Side-chain substitutions in a nanobody designed against ribosomal protein bS6

The target was the bacterial small ribosomal subunit protein bS6.

Target sequence: MRKPYEMVFILRPDLDEAQVRAAVERVTARIVERGGEVRSTEPWGKRRLAYPIRKHREGYYVLVRFDLDGQRVQDLKSAVALHEEVIRFLVCEAVPVQAPEAPAPVAAEAVPAGGGEAGC

Starting nanobody, numbered sequentially along the chain: EVQLVESGGGLVQAGGSLRLSCAASGSVRFVLEMGWYRQAPGKQRVVVASIWRDGDTYYSNSVKGRFTISRDNAKNTVYLQMNSLKPEDTAVYYCWLGGRGAREYWGQGTQVTVSS

Here is the predicted structure of the unmutated complex.
Amino acid sequence: MRKPYEMVFILRPDLDEAQVRAAVERVTARIVERGGEVRSTEPWGKRRLAYPIRKHREGYYVLVRFDLDGQRVQDLKSAVALHEEVIRFLVCEAVPVQAPEAPAPVAAEAVPAGGGEAGC
Amino acid sequence: EVQLVESGGGLVQAGGSLRLSCAASGSVRFVLEMGWYRQAPGKQRVVVASIWRDGDTYYSNSVKGRFTISRDNAKNTVYLQMNSLKPEDTAVYYCWLGGRGAREYWGQGTQVTVSS
């Protein structure tokens, strides 16, 4: 079934503005091609990395929130991994906001937290 | 507003162990990465270890095999198990969190002193 996901991906820091826009469009197209729906795209800009990745000390960060059938997530990850412009990414199931304001006991409602491919 | 609270520092003999912990509190909506930096006297602050939201880890070469980072995502807490400590590990250890927008948050630091 369709579930909410978040992807953070980091682009090479040497891309210009047009190249960044094109890269974001290409990566998000991988979601739509698999029957997903992009809810938001939030560029965070060029930021320092905690440690070098592919010898880069900076990267251009983008957060994408989307819905996708959980069975398609591994295929999505495989497709995103082929993009040379992406130096790192992660995909995690989004934590739903449903608490009625009191701290709920950890109910039988599974937080997408562990087990299988779904969580972080 | 995010606040980081560190604990577990102190004085230990060479070869000993310490466990640092750091809890994030406040308006913590999204945690991309958490980790530890350290700063020895007269040196710049450098990364020791980090752990990403998906569990992927990084260790500096100076601590690989001796230190282990872990996190509890439900509590927004990161831990650093430090084994086989050396006098060279003496430093102020800072908890660090990368949040939404790649905003950086820092703890106040905790002193770790390793005597020979």
């Amino acid at each position: 079934m369709r579930k909410p996901y978040e992807m953070v991906f980091i682009l090479r820091p040497d891309l210009d503005e047009a190249q960044v826009r094109a890269a974001v469009e290409r990566v998000t197209a991988r979601i739509v091609e698999r029957g997903g729906e992009v809810r938001s795209t939030e560029p965070w800009g060029k930021r320092r990395l905690a440690y070098p990745i592919r010898k880069h000390r900076e990267g251009y960060y983008v957060l994408v929130r989307f819905d996708l059938d959980g069975q398609r997530v591994q295929d999505l990850k495989s497709a995103v991994a082929l993009h040379e412009e992406v130096i790192r990414f992660l995909v995690c199931e989004a934590v739903p906001v449903q608490a009625p304001e009191a701290p709920a006991p950890v109910a039988a409602e599974a937080v997408p937290a562990g087990g299988g491919e779904a969580g972080c | 507003e995010v606040q980081l609270v560190e604990s577990g520092g102190g004085l230990v003999q060479a070869g000993g162990s310490l466990r640092l912990s750091c809890a994030a509190s406040g308006s913590v909506r999204f945690v991309l990465e958490m980790g530890w930096y350290r700063q020895a006297p007269g040196k710049q602050r450098v990364v020791v270890a980090s752990i990403w939201r998906d569990g992927d880890t990084y260790y500096s070469n100076s601590v690989k095999g001796r230190f282990t980072i872990s996190r509890d995502n439900a509590k927004n807490t990161v831990y650093l198990q430090m084994n086989s400590l050396k006098p060279e590990d003496t430093a102020v250890y800072y908890c660090w969190l990368g949040g939404r927008g790649a905003r950086e948050y820092w703890g106040q630091g905790t002193q770790v002193t390793v005597s020979s």

All structures and binding outcomes described here were computed, and none was measured in an experiment.

The first variant carried G101V in CDR3 of the starting design, which served as the initial reference. Gly101 had formed a backbone hydrogen bond to the target's Arg47. The mutation severely compromised predicted affinity. Val101 kept that bond, but the nanobody shifted, its Ala102 leaving Arg47 and its Trp52 losing a hydrogen bond to the target's Tyr51. A branched, nonpolar side chain may have suited this part of the loop poorly.

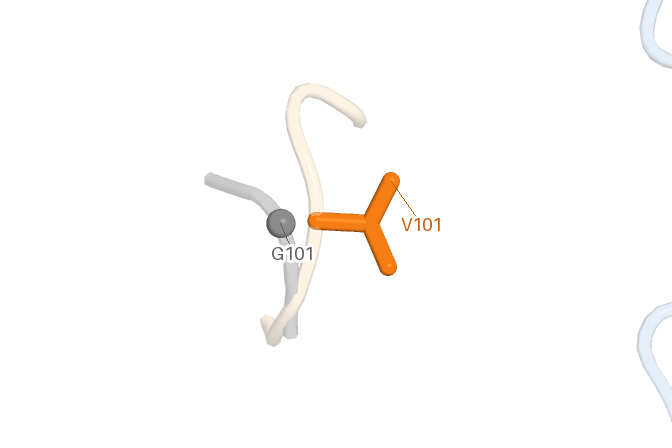
G101V, with the old binder overlaid on the new pose and no target residue near enough to draw; close-ups show old side chains in gray, new ones in orange and target residues in blue. The close-ups each come from a single predicted structure, whose polar contacts are dashed; the text counts only contacts that most of the models share.

The next variant combined D54I and R100W. Asp54, in CDR2, had paired with the target's Arg88 and rested against Leu90, while Arg100, in CDR3, had formed a salt bridge with the target's Glu42 and lain against Trp44, near Arg65. Together the substitutions greatly worsened modelled binding. No reliable placement of the nanobody emerged. Both exchanged a paired charge for a hydrophobic group, so either could have been responsible.

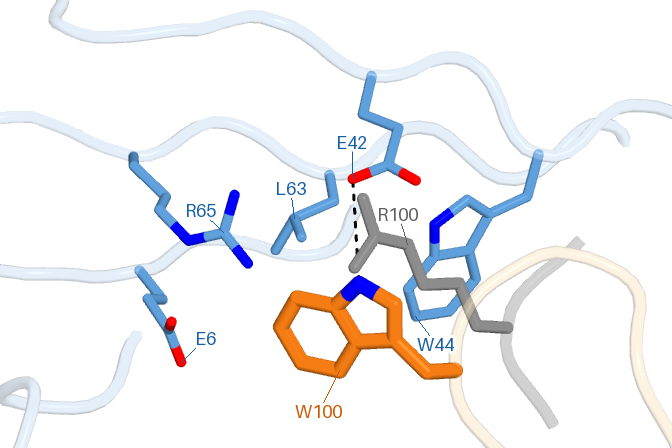
R100W among the target's Glu6, Glu42, Trp44, Leu63 and Arg65.

R100L altered only Arg100, the partner of the target's Glu42 and Trp44. Following this substitution, the complex was predicted to be much less stable. Leu100 found no lasting contact, and the nanobody's Phe30 also came away from Trp44. Arginine's reach and its salt bridge apparently outweighed any repulsion from the target's nearby Arg65.

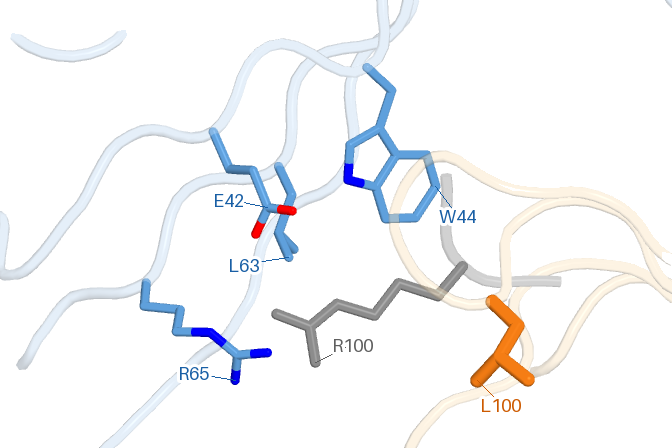
R100L beside the target's Glu42, Trp44, Leu63 and Arg65.

F30L and D56K were introduced together. Phe30, in CDR1, had covered the target's Glu6, Val8 and Trp44, and Asp56, in CDR2, had formed a salt bridge with the target's Arg88. For this pair, computed binding was far lower. Leu30 retained only Trp44, and Lys56 merely grazed Arg88. Losing the ring and placing a positive charge beside an arginine were both plausible costs, which this variant could not separate.

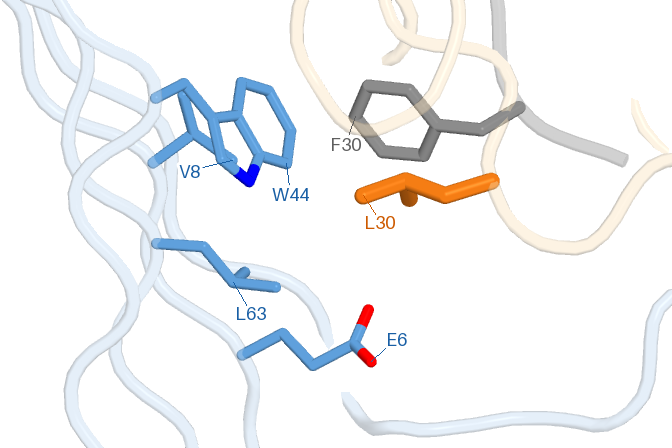
F30L with the target's Glu6, Val8, Trp44 and Leu63.

Another variant joined F30I to E104S, replacing the ring that lay on the target's Glu6, Val8 and Trp44 and the CDR3 glutamate that paired with its Arg48. These mutations sharply reduced predicted affinity. Ile30 settled against the target's Trp44 and Leu63, while Ser104 made no consistent contact. The penalty could have come from the altered packing, the missing salt bridge or both.

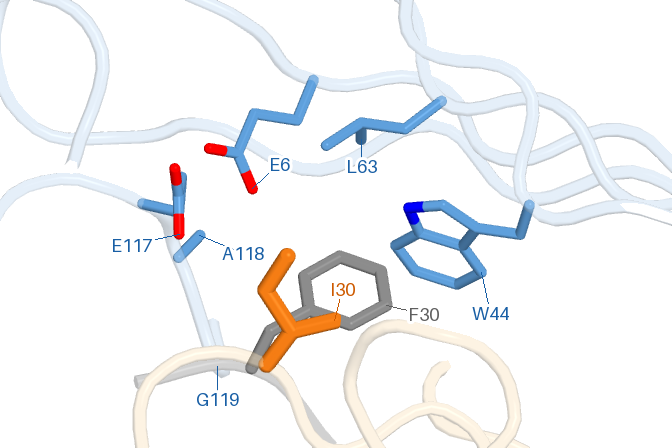
F30I, with the old binder overlaid on the new pose, near the target's Glu6, Trp44, Leu63 and Glu117 to Gly119.

E104D shortened the acidic partner of the target's Arg48 by one methylene group. Modelled binding was plainly worse, though the loss was smaller than in the preceding variants. Asp104 paired with the target's Arg47 instead, and the nanobody's Ala102 lost its contact with that arginine. Preserving the charge was not enough, probably because side-chain length determined which arginine could be reached.

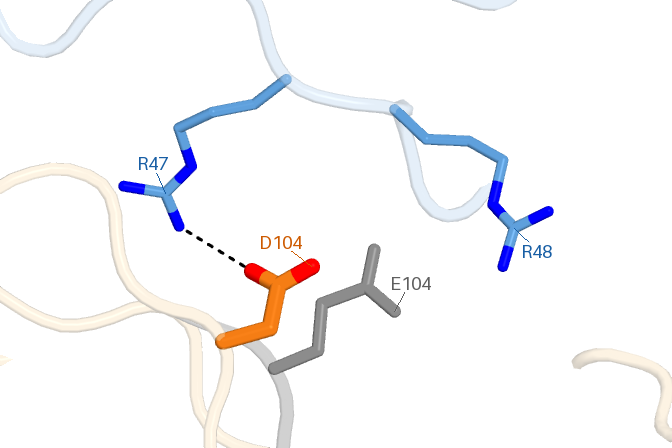
E104D beside the target's Arg47 and Arg48.

D54A was then combined with A102D. Asp54 had contacted the target's Arg88 and Leu90, and Ala102, in CDR3, had rested on the target's Arg47. Following these substitutions, the predicted complex was considerably less stable. Ala54 lay against the target's C-terminal Ala118, Gly119 and Cys120, and Asp102 scarcely reached Arg47. An established salt bridge was thus lost without a new one forming, although neither substitution could be blamed individually.

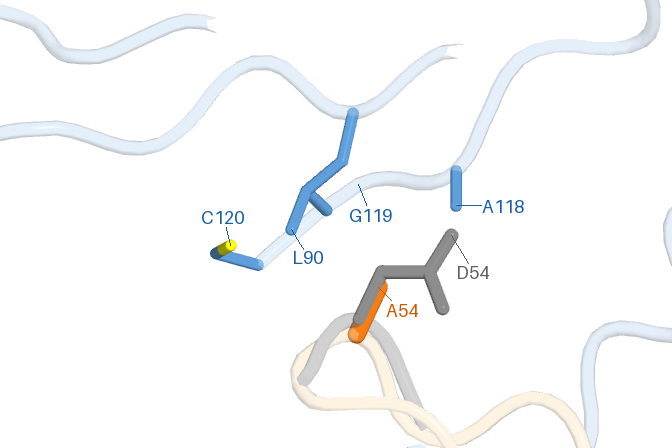
D54A, with the old binder overlaid on the new pose, near the target's Leu90, Ala118, Gly119 and Cys120.

V28I and F30Y both fell in CDR1. Val28 had no regular partner on the target, whereas Phe30 had lain across its Glu6, Val8 and Trp44. For this variant, predicted binding was higher, and it became the reference, with both substitutions carried forward. Tyr30 stayed against Trp44 and added a hydrogen bond to Glu6, while Ile28 remained out of steady contact. A ring bearing a hydroxyl may have suited this partly polar patch, but an indirect contribution from Ile28 could not be excluded.

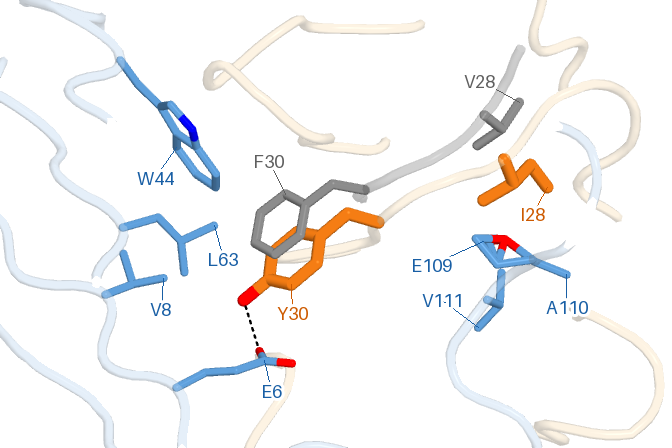
F30Y and V28I with the target's Glu6, Val8, Trp44, Leu63 and Glu109 to Val111.

On this background, R53N and Y58L were made in CDR2. Arg53 had formed a salt bridge with the target's Glu6 and touched Cys120, and Tyr58 had leaned on the target's Tyr51. The two mutations heavily compromised computed affinity. The complex could not be modelled with confidence, so no new contacts could be assigned. Removing a charge pair and an aromatic contact at once may have left the loop too little to hold.

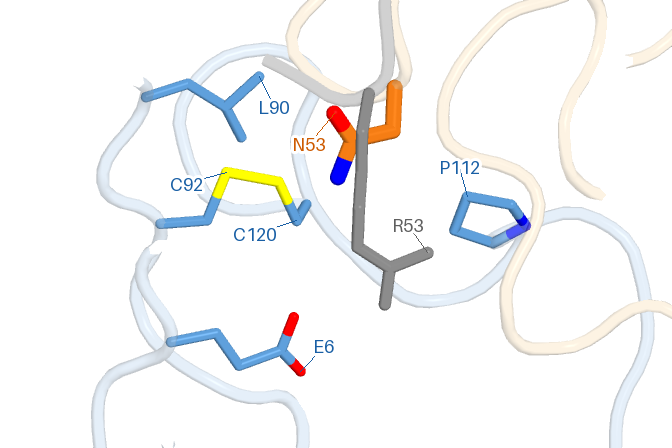
R53N, with the variant overlaid on the earlier pose, near the target's Glu6, Leu90, Cys92, Pro112 and Cys120.

D56A removed the carboxylate through which Asp56 paired with the target's Arg88. This substitution worsened predicted binding. Ala56 hardly met Arg88, and the nanobody's Trp52 lost both its hydrogen bond and its packing with the target's Tyr51. The salt bridge seemed to help position CDR2, which would also fit the earlier result with lysine here.

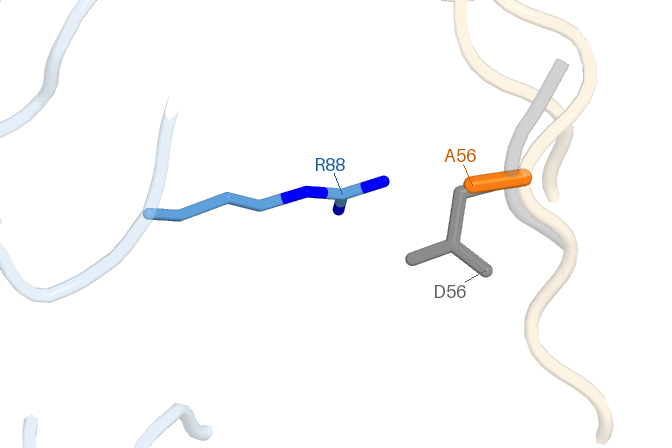
D56A, with the old binder overlaid on the new pose, beside the target's Arg88.

R53L replaced only Arg53, which had contacted the target's Glu6 and Cys120. Following the substitution, the modelled complex was far less stable. Leu53 lay against the target's Cys92 and Cys120 but could not pair with Glu6. The nanobody's Tyr30 also lost its bond to Glu6, and its Trp52 parted from the target's Tyr51. Nonpolar contact appeared to be a poor replacement for the positive charge, which asparagine had also lacked.

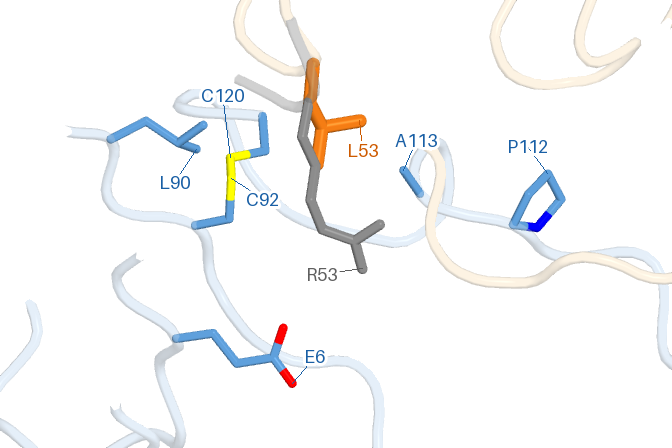
R53L among the target's Glu6, Leu90, Cys92, Pro112, Ala113 and Cys120.

Y30L exchanged the tyrosine that bonded to the target's Glu6 and rested on Trp44 for an aliphatic residue. For this variant, computed binding was much lower. Leu30 still touched Trp44 but offered nothing to Glu6. Since leucine had also featured in a weaker variant when it replaced phenylalanine, the broad aromatic face probably mattered apart from the hydroxyl.

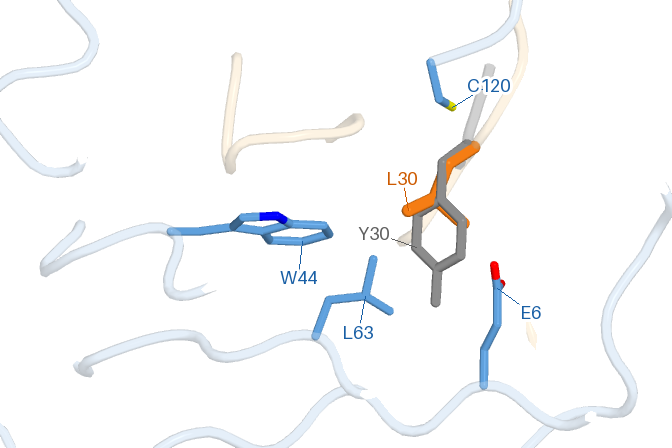
Y30L, with the old binder overlaid on the new pose, near the target's Glu6, Trp44, Leu63 and Cys120.

Y30P placed proline at the same site, where tyrosine had engaged the target's Glu6 and Trp44. The mutation greatly diminished predicted affinity. Pro30 touched the target's Trp44 and Cys120, and the nanobody's Arg53 gave up its salt bridge with Glu6 while bonding to the backbone of the target's Gly119. Proline lacked the aromatic surface and may also have distorted CDR1.

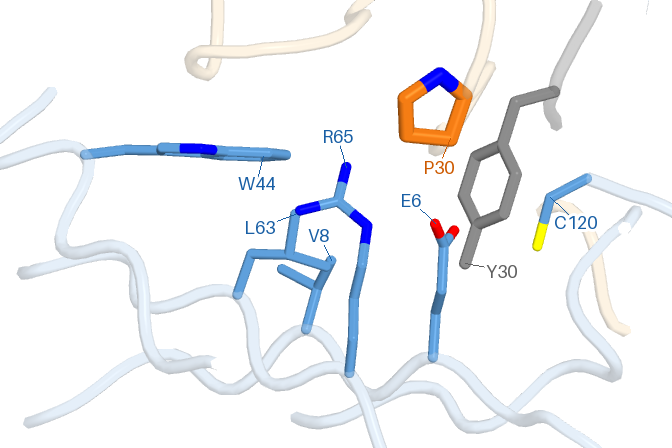
Y30P with the target's Glu6, Val8, Trp44, Leu63, Arg65 and Cys120.

Y30N was next paired with W52F. Tyr30 had contacted the target's Glu6 and Trp44, while Trp52, in CDR2, had spanned the target's Ile10, Tyr51, Arg88 and Leu90 and hydrogen-bonded to Tyr51. The combination made modelled binding far worse. No dependable arrangement of the two proteins was found. Phenylalanine lacked the indole's size and hydrogen-bond donor, but losing the ring at position 30 might have been sufficient by itself.

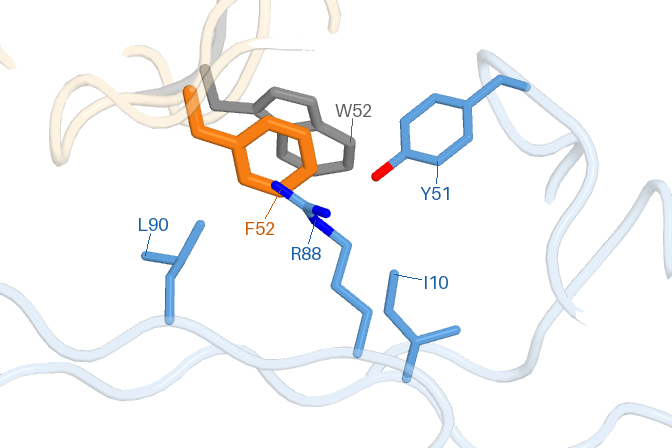
W52F among the target's Ile10, Tyr51, Arg88 and Leu90.

Y58P replaced the CDR2 ring that had leaned on the target's Tyr51. Following this change, the complex was predicted to be substantially less stable. Pro58 still met Tyr51, but the nanobody moved, and its Tyr30 lost both the target's Glu6 and Trp44. Such distant effects suggested that proline had disturbed the local backbone as well as removing an aromatic contact.

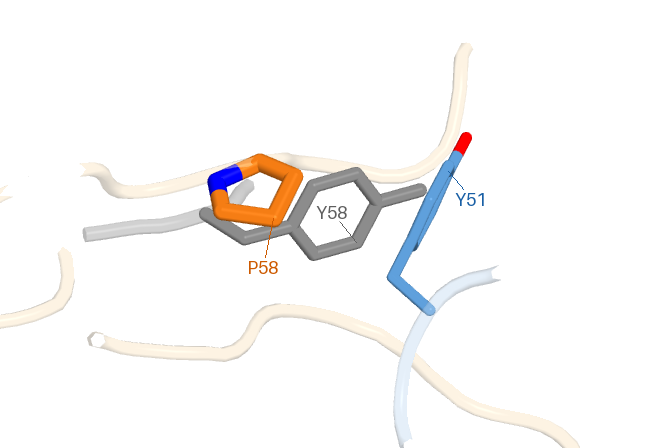
Y58P beside the target's Tyr51.

G98R added a long, basic side chain in CDR3, where Gly98 had made no persistent contact with the target. For this variant, predicted binding was higher, and it became the reference, retaining V28I and F30Y. Arg98 hydrogen-bonded to the backbone of the target's Arg48 and to Tyr61, against which it also lay. The nanobody's Leu32 regained the target's Leu90, and its Ala102 reached Trp44. These gains apparently outweighed the proximity of Arg98 to the target's like-charged Arg47 and the loss of the bond between the nanobody's Tyr30 and the target's Glu6.

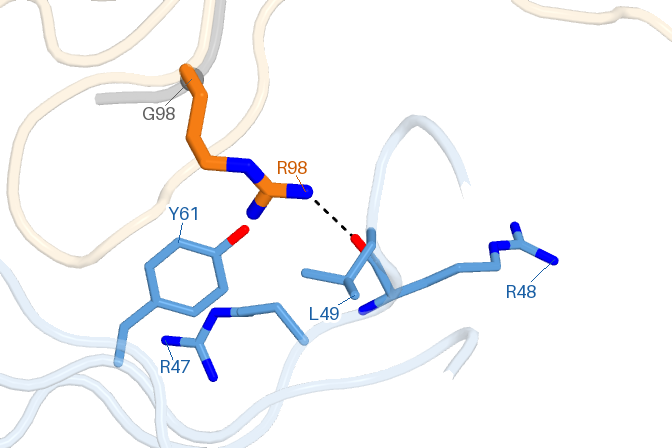
G98R with the target's Arg47, Arg48, Leu49 and Tyr61.

S50V and Y58L were then combined in CDR2. Ser50 had only brushed the target's Tyr51, whereas Tyr58 had rested against it. The mutations severely compromised computed affinity. Val50 lay at the margin of the target's Ala50, Leu58 still contacted Tyr51, and the nanobody's Tyr37 and Glu104 regained bonds to the target's Arg48. These contacts did not explain so large a loss, although every variant lacking the ring at position 58 had fared poorly.

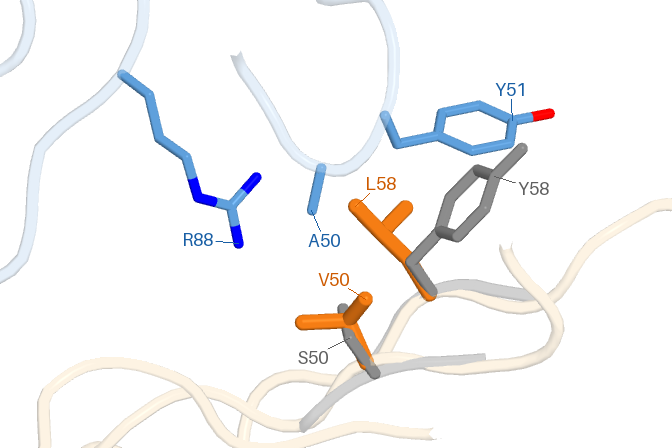
Y58L and S50V near the target's Ala50, Tyr51 and Arg88.

G55D and G101N replaced two glycines. Gly55, in CDR2, had no stable partner, and Gly101 had bonded through its backbone to the target's Arg47. Together they left predicted binding about the same, and the reference was kept. Asp55 made no lasting contact, while Asn101 preserved the backbone bond and both touched and hydrogen-bonded to the target's Trp44. Position 101 therefore seemed able to accept a polar side chain better than valine, though the background differed and the two substitutions may have offset each other.

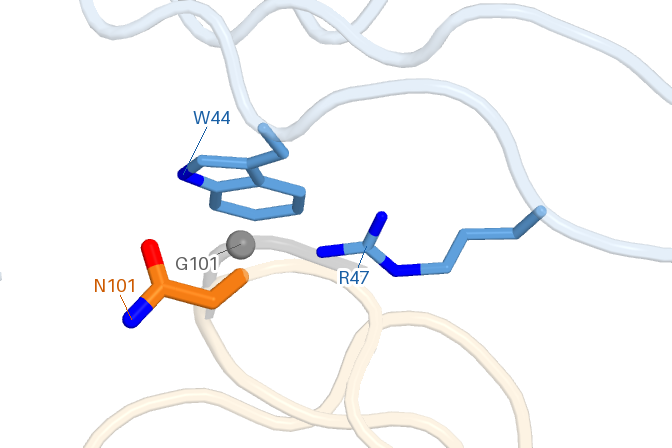
G101N beside the target's Trp44 and Arg47.

The best design overall carried V28I, F30Y and G98R. It was predicted to bind far better than the starting nanobody, and its interface was modelled with confidence.

Final sequence: EVQLVESGGGLVQAGGSLRLSCAASGSIRYVLEMGWYRQAPGKQRVVVASIWRDGDTYYSNSVKGRFTISRDNAKNTVYLQMNSLKPEDTAVYYCWLRGRGAREYWGQGTQVTVSS

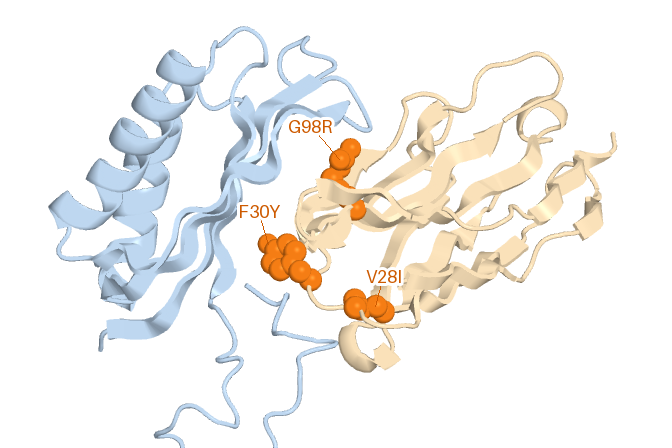
The whole final complex, with the target in pale blue, the binder in pale orange and the side chains that differ from the start as orange spheres.

The predictions favored a binder that covered the target's exposed strands and adjoining loop with aromatic and nonpolar groups. They pointed to an aromatic residue at binder position 30, which in the final design lay on the target's Val8 and Trp44, and to retaining Trp52 and Tyr58 against the target's Tyr51. The binder's Leu32 covered the target's Val8, Tyr61 and Leu90, and its Tyr37, Val47 and Trp96 surrounded the target's Ala50, although these positions were never varied.

Around this surface, the predictions favored long basic side chains at binder positions 53 and 100, facing the target's Glu6 and Glu42, and an acid at 56, facing its Arg88. Arginine at 98 supplied hydrogen bonds to the target's Tyr61 and Arg48 backbone. Glutamate was preferred to aspartate at 104 in the starting design, while the case for keeping Asp54 rested only on paired substitutions. The changes to avoid were nonpolar replacements for the salt-bridging residues, loss of the ring at 30, proline at 58 and valine at 101.